This chapter concerns the Hpt domain-containing protein from an unclassified betaproteobacterium, and a minibinder modelled against it.

Target sequence: MKSFATVVASEMTRMPPARPHTYNDFDLAAVRDVIGERPDVLLELVMLANKVGGEQMAEVNASAAARDLARLRFAAHNLRNTLTFLHATKAMAVAERVESLATHHEYVIPSELLMQLNVAFEDVLADLSYFFQFES

Starting design: SRRRRRRRRLIDFLKGLVSIIRNLIEKGVSDDEIIDKIEDVVDAAKDDLKDVLQDVLNGASGRTAQGVLDELEKELDALEEEEED

Predicted structure:
């Protein structure tokens, strides 16, 4: 017996092409331009970016909690670069601000800025979740 | 220009790849697994990306993930200097 979600997904794949999905902070077309329309490799790379980005976001949070600015700088830098692969320009801008503050040895990173980064990253993860479910 | 846009996309991709590989090394993923993933990317890559990654694999010391990372960082630094001009 197929689940309701399975039945709905099956019917969606038979529908006429809809208008292309608009991601909030992920440029799928830009990534495809480099990989040459290889769905298997693209999927693996986006899955890696998702996993690695999550670990990097956790490292940012841990570094900030520990008030370890060098560790925080490194984590924010790495997260920004992972986001660059996805062309997640909104989340990148927030990560760059965190990296900049950590580089200039600010003794406290504003909790509002860290919250903003976490929210921006969750928005990227939501885009990737859509990609995994509907466009991979 | 079209060439400038292609260079930007190459740089963005390489930045992400460097960050991903560094994390995999830190988490203890084996050299063989990391290199296998990079070889899959080379096989899928087009144009300049394929050329750059092939050169990185050929130049990497000891066919290790760290060797690949070091070569990627050198290439990325060179590309970023040219873009800033």
């Amino acid at each position: 017996m197929k689940s309701f979600a399975t039945v709905v997904a099956s019917e969606m794949t038979r529908m006429p092409p809809a208008r292309p999905h608009t991601y909030n902070d992920f440029d799928l077309a830009a990534v495809r331009d480099v990989i040459g329309e290889r769905p298997d490799v693209l999927l693996e790379l986006v899955m890696l970016a998702n996993k690695v980005g999550g670990e990097q976001m956790a490292e940012v949070n841990a570094s900030a909690a520990a008030r370890d600015l060098a560790r925080l700088r490194f984590a924010a830098h790495n997260l920004r670069n992972t986001l660059t692969f996805l062309h997640a320009t909104k989340a990148m801008a927030v990560a760059e601000r965190v990296e900049s503050l950590a580089t200039h040895h600010e003794y406290v990173i504003p909790s509002e800025l860290l919250m903003q980064l976490n929210v921006a990253f969750e928005d990227v993860l939501a885009d990737l979740s859509y990609f995994f479910q509907f466009e991979s | 220009s079209r060439r400038r846009r292609r260079r930007r996309r190459l740089i963005d991709f390489l930045k992400g790849l460097v960050s991903i590989i560094r994390n995999l090394i830190e988490k203890g993923v084996s050299d063989d697994e990391i290199i296998d993933k990079i070889e899959d990317v080379v096989d899928a890559a087009k144009d300049d990306l394929k050329d750059v990654l092939q050169d990185v694999l050929n130049g990497a010391s000891g066919r290790t993930a760290q060797g690949v990372l070091d070569e990627l960082e050198k290439e990325l630094d060179a590309l970023e200097e040219e873009e800033e001009d």

Every complex and every verdict below was computed by structure prediction; none was measured in the laboratory.

### Step 1: V41E

The starting design served as the first incumbent. The edit V41E fell on the binder's helix 2, where Val41 rested against the target's Leu45. In silico, the edited design underperformed the incumbent by a wide margin, so the incumbent stayed. Glu41 made only slight contact with the target's Ile35, Val41 and Leu45. A charged side chain was probably a poor match for these nonpolar neighbors, which offered it no partner.

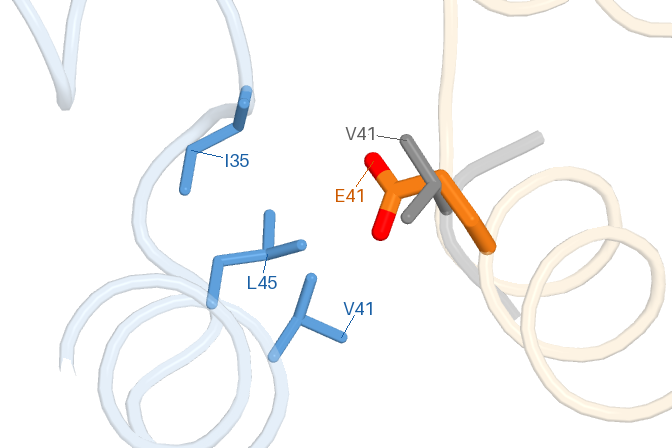
Close-up of V41E, with the old side chain in gray, the new one in orange and the target's Ile35, Val41 and Leu45 in blue. Here and below, any dashes link polar atoms that lie close in one sampled model; only those that persist from model to model count as bonds in the text.

### Step 2: I20G

The edit I20G was made in the middle of the binder's helix 1. There Ile20 had lain against the target's Leu48, Ala49 and Val52, a nonpolar stretch of helix. The change was predicted to be strongly deleterious, and the incumbent was kept. Gly20 retained only faint contact with the target's Val52 and Thr82. The binder's Arg6 gained a salt bridge with the target's Asp33, but this evidently did not compensate. The likely reason is that glycine has no side chain with which to cover the nonpolar surface.

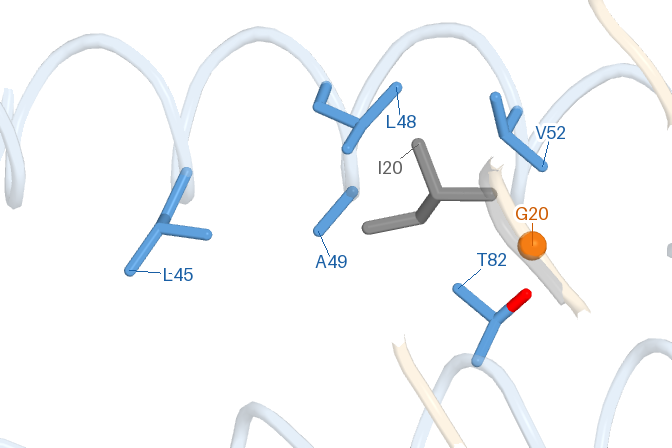
Close-up of I20G beside the target's Leu48, Ala49 and Val52.

### Step 3: F13L, I20V and D43S

Three edits were made together: F13L and I20V on helix 1, and D43S on helix 2. Phe13 had filled a space between the target's Val34, Ile35, Leu45 and Phe85; Ile20 had covered Leu48, Ala49 and Val52; Asp43 had only brushed the target's Arg38. The combination was a far poorer predicted binder than the incumbent, which was retained. Leu13 kept Val34 and Phe85 but lost Ile35 and Leu45, Val20 kept only Val52, and Ser43 had no lasting contact with the target. Smaller nonpolar side chains at positions 13 and 20 may have covered too little surface, although the three effects could not be separated.

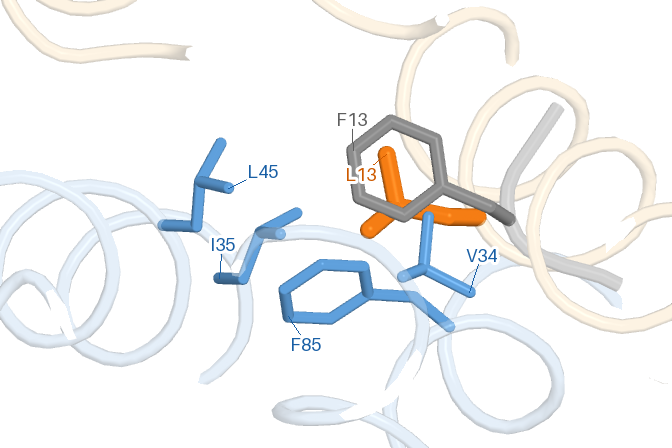
Close-up of F13L with the target's Val34, Ile35, Leu45 and Phe85.

### Step 4: F13Y, K15N and L49F

This step combined F13Y and K15N on helix 1 with L49F on helix 3. In the incumbent, Phe13 sat among the target's Val34, Ile35, Leu45 and Phe85. Lys15 lay against Asn81, near the similarly charged Arg80, and Leu49 touched Val34. The trio underperformed in silico, though less severely than the earlier edits, and the incumbent remained. Tyr13 formed hydrogen bonds with His87 and the backbone of Ala30, but gave up Ile35 and Leu45. Asn15 kept Asn81, and Phe49 reached both Val34 and Ile35. The binder's Ile20 and Lys27 lost contacts with Val52 and Glu55, respectively, which may have outweighed the new hydrogen bonds.

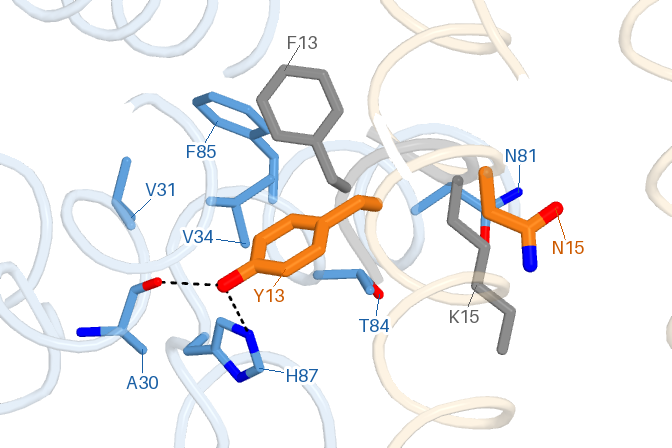
Close-up of F13Y and K15N with the target's Ala30, Asn81, Phe85 and His87.

### Step 5: R9F, D12Q and N23D

All three edits, R9F, D12Q and N23D, lay on helix 1. Arg9 had formed a salt bridge with the target's Asp33 and rested on Ala30; Asp12 had touched Thr84 and His87; Asn23 had touched Val52. Together the edits were predicted to be strongly deleterious, leaving the incumbent in place. Phe9 moved to His87, and Gln12 formed a side-chain hydrogen bond with His87 and a backbone one with Thr84. Asp23 still met Val52, but now stood near the target's Glu55. Repulsion between those two acids is one plausible cost, but no single edit could be blamed.

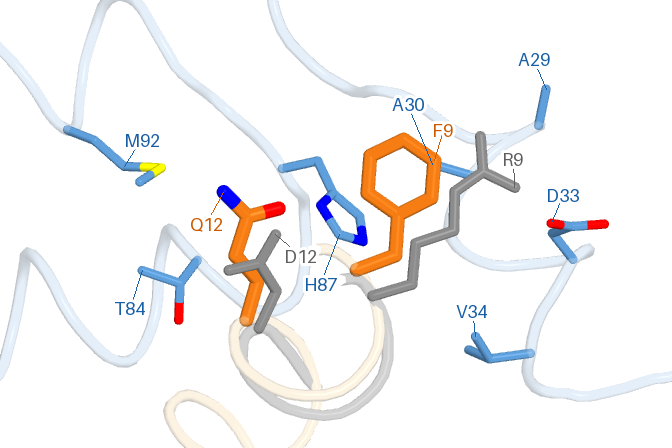
Close-up of R9F and D12Q with the target's Ala30, Asp33, Thr84 and His87.

### Step 6: N23L, D40Y and A44Y

The edits were N23L on helix 1, and D40Y and A44Y on helix 2. Asn23 had touched the target's Val52, Asp40 had stood near the like-charged Glu44, and Ala44 had nestled against Arg38 and Val41. In silico, the triple edit fell far short of the incumbent, which was carried forward. Leu23 touched Val52 and Glu55; Tyr40 formed a hydrogen bond with the target's own Asp40; Tyr44 still met Arg38 and Val41. Individually these contacts looked favorable, so they do not explain the result. Fitting two bulky tyrosines on helix 2 may have disturbed the wider arrangement, since Ile20 lost its contact with Leu48.

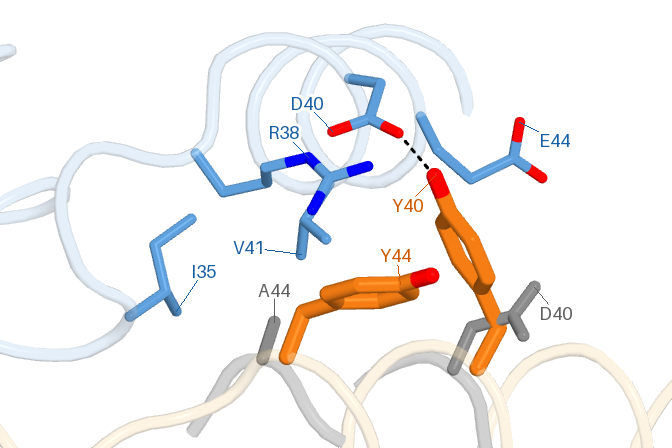
Close-up of D40Y and A44Y with the target's Arg38, Asp40, Val41 and Glu44.

### Step 7: D12A

The single edit D12A shortened a side chain on helix 1. Asp12 had touched the target's Thr84 and His87 without forming a recorded hydrogen bond or salt bridge. The edited design outperformed the incumbent in silico and became the new incumbent. Ala12 kept Thr84 and let go of His87. The probable benefit was the removal of a charge that had no clear partner at the interface.

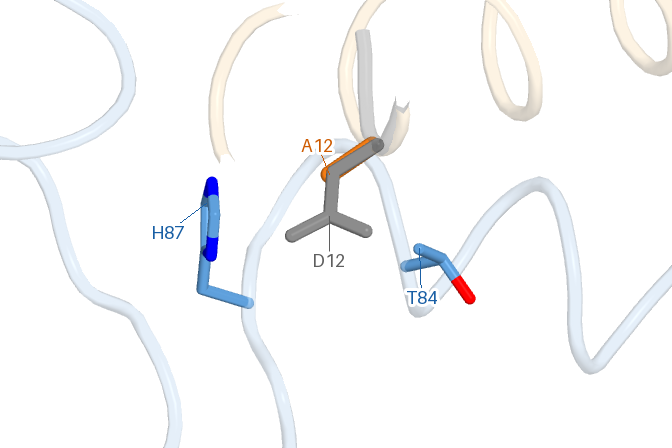
Close-up of D12A with the target's Thr84 and His87.

### Step 8: K15Y, R22L and L49I

With Ala12 now in place, K15Y and R22L were made on helix 1 and L49I on helix 3. Lys15 had touched Asn81 near the target's Arg80, Arg22 had formed a hydrogen bond with Asn78 and lain on Phe74, and Leu49 had touched Val34. The result was a much poorer predicted binder, and the incumbent stood. Tyr15 shifted to Thr84, Leu22 had no lasting contact with the target, and Ile49 kept Val34. Leucine cannot form the side-chain hydrogen bond that Arg22 had made, a likely part of the loss, though the edits were never tested apart.

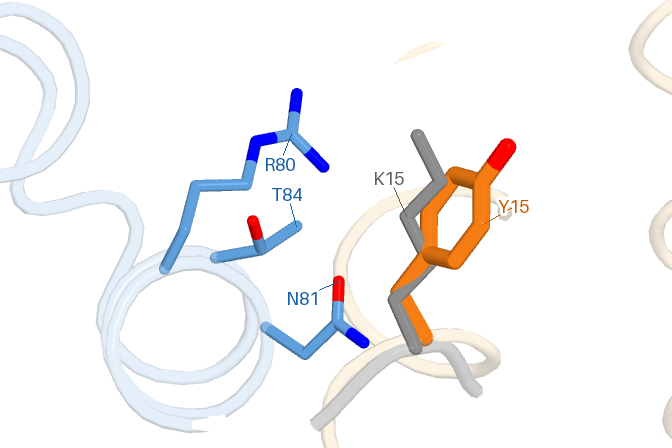
Close-up of K15Y with the target's Arg80, Asn81 and Thr84.

### Step 9: F13A

The edit F13A, made alone, cut back the aromatic side chain that had touched the target's Val34, Ile35, Leu45 and Phe85 from helix 1. It was predicted to be deleterious, and the incumbent was not replaced. Ala13 kept only Val34. The binder's Leu10 and Leu14 moved onto Val34, while Arg9 lost its salt bridge with Asp33. Lost nonpolar coverage is a reasonable partial explanation, with the disturbance at Arg9 as a possible complication.

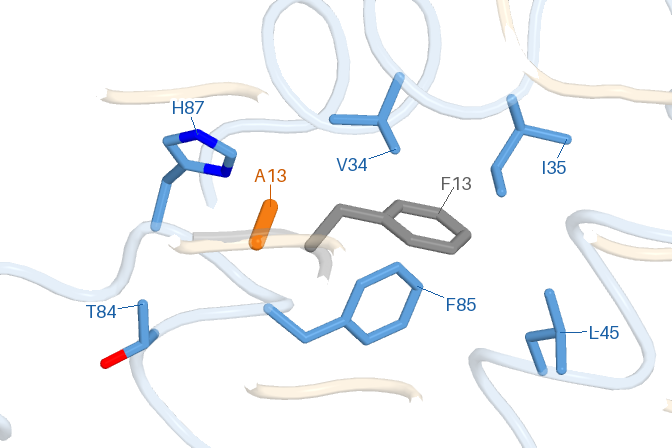
Close-up of F13A with the target's Val34, Ile35, Leu45 and Phe85.

### Step 10: K37F, D40L and A45H

K37F and D40L changed helix 2, and A45H changed the loop after it. Lys37 had paired with the target's Glu44 in a salt bridge and lain on Leu48, Asp40 had stood near Glu44, and Ala45 had grazed Ile35. This combination was predicted to be strongly deleterious; the incumbent persisted. Phe37 touched Glu44, Leu45 and Leu48, Leu40 touched Val41, and His45 touched Ile35. More nonpolar contact thus came without a better prediction. Loss of the charge pairing with Glu44 may have contributed, but the edits were not isolated.

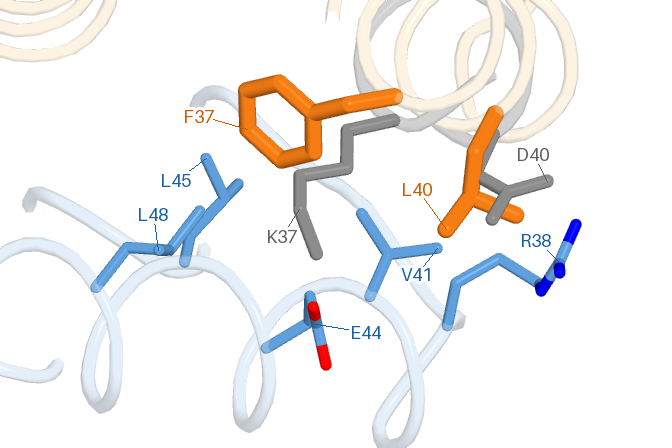
Close-up of K37F and D40L with the target's Val41, Glu44, Leu45 and Leu48.

### Step 11: A12D, V18I and R63N

A12D restored the original acid on helix 1, V18I enlarged a neighbor on the same helix, and R63N altered a loop. Ala12 had touched the target's Thr84, whereas Val18 and Arg63 had no lasting target contact. The set underperformed the incumbent in silico and was set aside. Asp12 again met Thr84 and His87, while Ile18 and Asn63 remained away from the target. The return of an unpaired charge at position 12 is a plausible cause, consistent with step 7, but the other two edits could also have mattered.

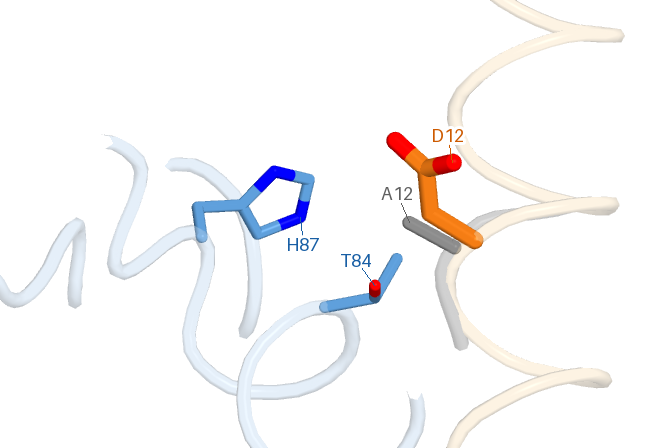
Close-up of A12D with the target's Thr84 and His87.

### Step 12: N23F

N23F placed an aromatic ring on helix 1, where Asn23 had touched the target's Val52. The edit was predicted to be essentially neutral, and the incumbent was kept. Phe23 reached Lys51, Val52 and Glu55, and the binder's Lys27 gained a salt bridge with Glu55. Ile20, however, lost Ala49 and Val52. These gains and losses may have roughly cancelled.

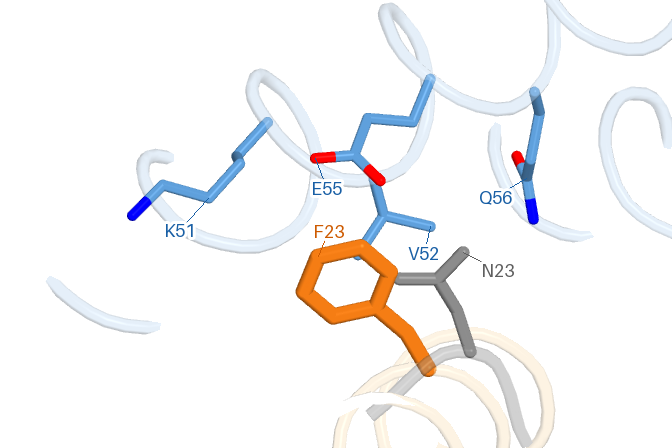
Close-up of N23F with the target's Lys51, Val52 and Glu55.

### Step 13: F13A, I21T and D47P

F13A was made again, now with I21T on helix 1 and D47P on helix 3. Phe13 had touched the target's Val34, Ile35, Leu45 and Phe85; Ile21 and Asp47 had no lasting contact with the target. This time the combination was a better predicted binder, and it became the incumbent with all three edits. Ala13 only grazed Val34 and Phe85, and Thr21 and Pro47 still made no lasting target contact. Lys27 gained a salt bridge with Glu55. The contacts do not settle why the set improved: F13A alone had been unfavorable, so its partners may have mattered through the binder's own structure.

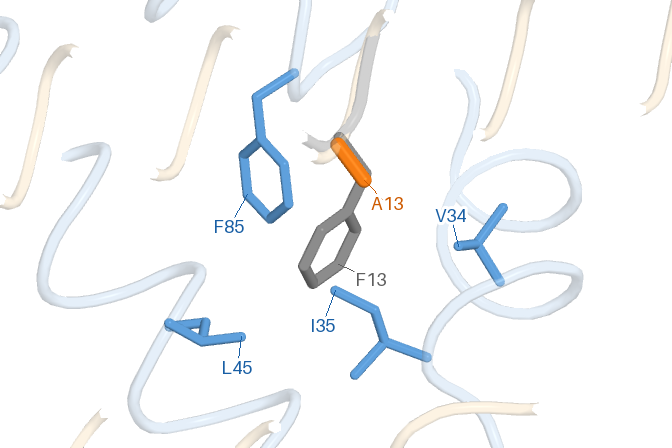
Close-up of F13A with the target's Val34, Ile35, Leu45 and Phe85.

### Step 14: S19Q

S19Q lengthened a polar side chain on helix 1. Ser19 had formed hydrogen bonds with the target's Gln56, Thr82 and the backbone of Asn78, and had touched Asn81. The outcome was predicted to be neutral, so the incumbent remained. Gln19 kept the hydrogen bond with Gln56 and touched Asn78 and Asn81, but lost the other hydrogen bonds. Its retained polarity probably suited this polar patch well enough to limit the cost.

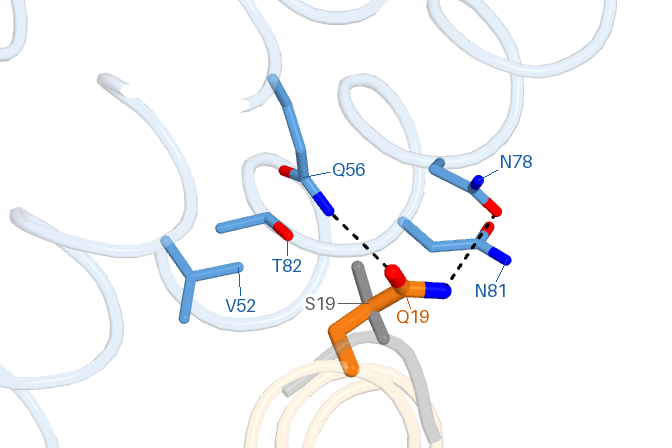
Close-up of S19Q with the target's Gln56, Asn78, Asn81 and Thr82.

### Step 15: R9L

R9L removed a positive charge near the start of helix 1. Arg9 had formed a salt bridge with the target's Asp33 and touched Ala30 and His87. In silico, the edited design performed about as well as the incumbent, which was retained. Leu9 kept Ala30, and the binder's Arg5 formed a salt bridge with Asp33. That substitution of one arginine for another probably explains the small net effect.

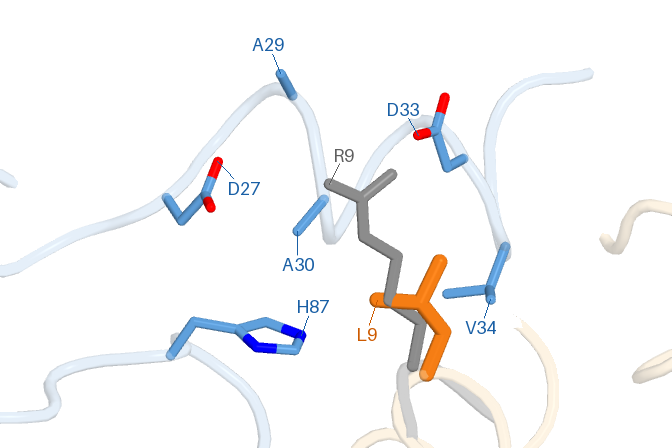
Close-up of R9L with the target's Ala30, Asp33 and His87.

### Step 16: K15Q, A45I and L49K

The edits were K15Q on helix 1, A45I in the loop and L49K on helix 3. Lys15 had touched the target's Asn81 and Thr84 near Arg80, Ala45 had grazed Val34, Ile35 and Glu37, and Leu49 had rested on Val34 and Ile35. The trio was predicted to be strongly deleterious, and the incumbent held. Gln15 formed a hydrogen bond with Arg80, and Ile45 touched Val34, but Lys49 lost lasting contact with the target. A charged side chain was probably ill suited to the nonpolar surface that Leu49 had covered, although the other edits may have shared in the loss.

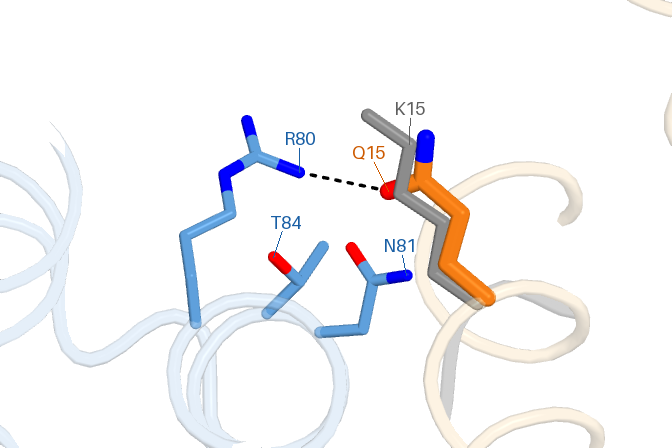
Close-up of K15Q with the target's Arg80, Asn81 and Thr84.

### Step 17: R9A, V41A and L49M

R9A, V41A and L49M trimmed or exchanged side chains on helices 1, 2 and 3. Arg9 had held its salt bridge with the target's Asp33, Val41 had touched Leu45, and Leu49 had touched Val34 and Ile35. Together they were predicted to be neutral, and the incumbent was left unchanged. Ala9 grazed Val34, Ala41 grazed Ile35 and Val41, and Met49 kept Val34. The binder's Lys46 gained a salt bridge with Glu37, which may have offset the one lost at Arg9.

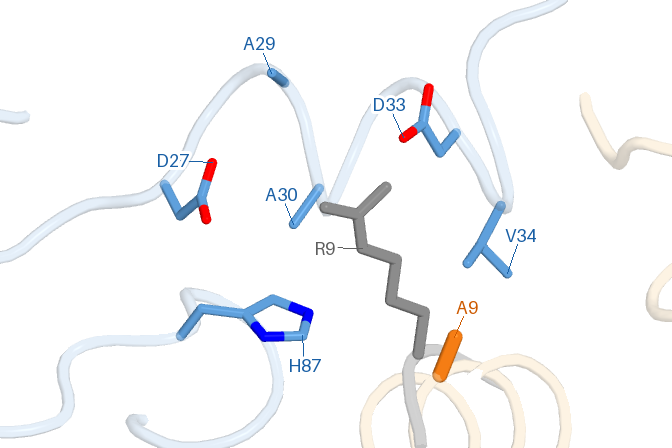
Close-up of R9A with the target's Ala30, Asp33, Val34 and His87.

### The best design

The incumbent from step 13 was the overall best, carrying D12A, F13A, I21T and D47P. It was a far better predicted binder than the starting design, with a confidently modelled interface.

Final design: SRRRRRRRRLIAALKGLVSITRNLIEKGVSDDEIIDKIEDVVDAAKPDLKDVLQDVLNGASGRTAQGVLDELEKELDALEEEEED

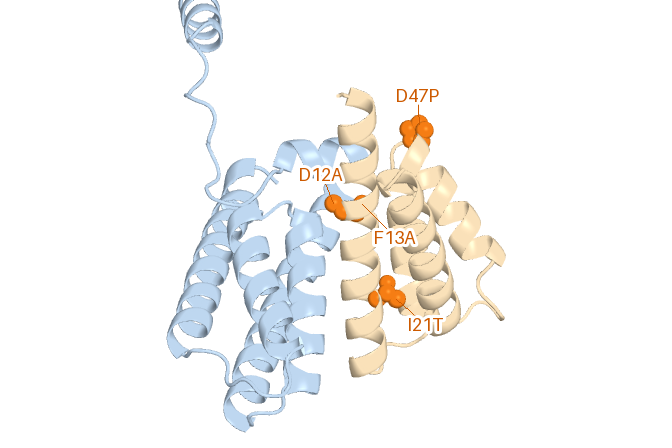
The whole final complex, with the target in pale blue, the binder in pale orange and the side chains that differ from the start as orange spheres.

### What this target favors in a binder

The predictions favor a helix 1 that presents a sizeable nonpolar side chain at position 20, against the target's Leu48 and Ala49; glycine there was strongly unfavorable on its own. At position 12, small, uncharged alanine beside Thr84 was favored over aspartate. Position 19 suits a polar side chain facing Gln56, and either serine or glutamine served. Position 23 accepted asparagine or phenylalanine.

On helices 2 and 3, positions 41 and 49 call for nonpolar side chains against Leu45, Val34 and Ile35. Glutamate at 41 was clearly unfavorable; lysine at 49 appeared only in a failing combination. Lysines at 37 and 27 complement the target's Glu44 and Glu55, although the value of each pairing was not isolated.

Other lessons are less certain. Arginine at position 9 can pair with Asp33, yet leucine was tolerated. Lysine at 15 was retained despite nearby Arg80, since every replacement came in an unfavorable combination. Alanine at 13 was unfavorable alone but belonged to the best design, so its value seems to depend on the surrounding sequence. The safest course is to avoid unpaired charge on the nonpolar surface, to avoid stripping away the side chain at position 20, and to be wary of bulky replacements at 40, 44 and 45, which appeared only in failing combinations.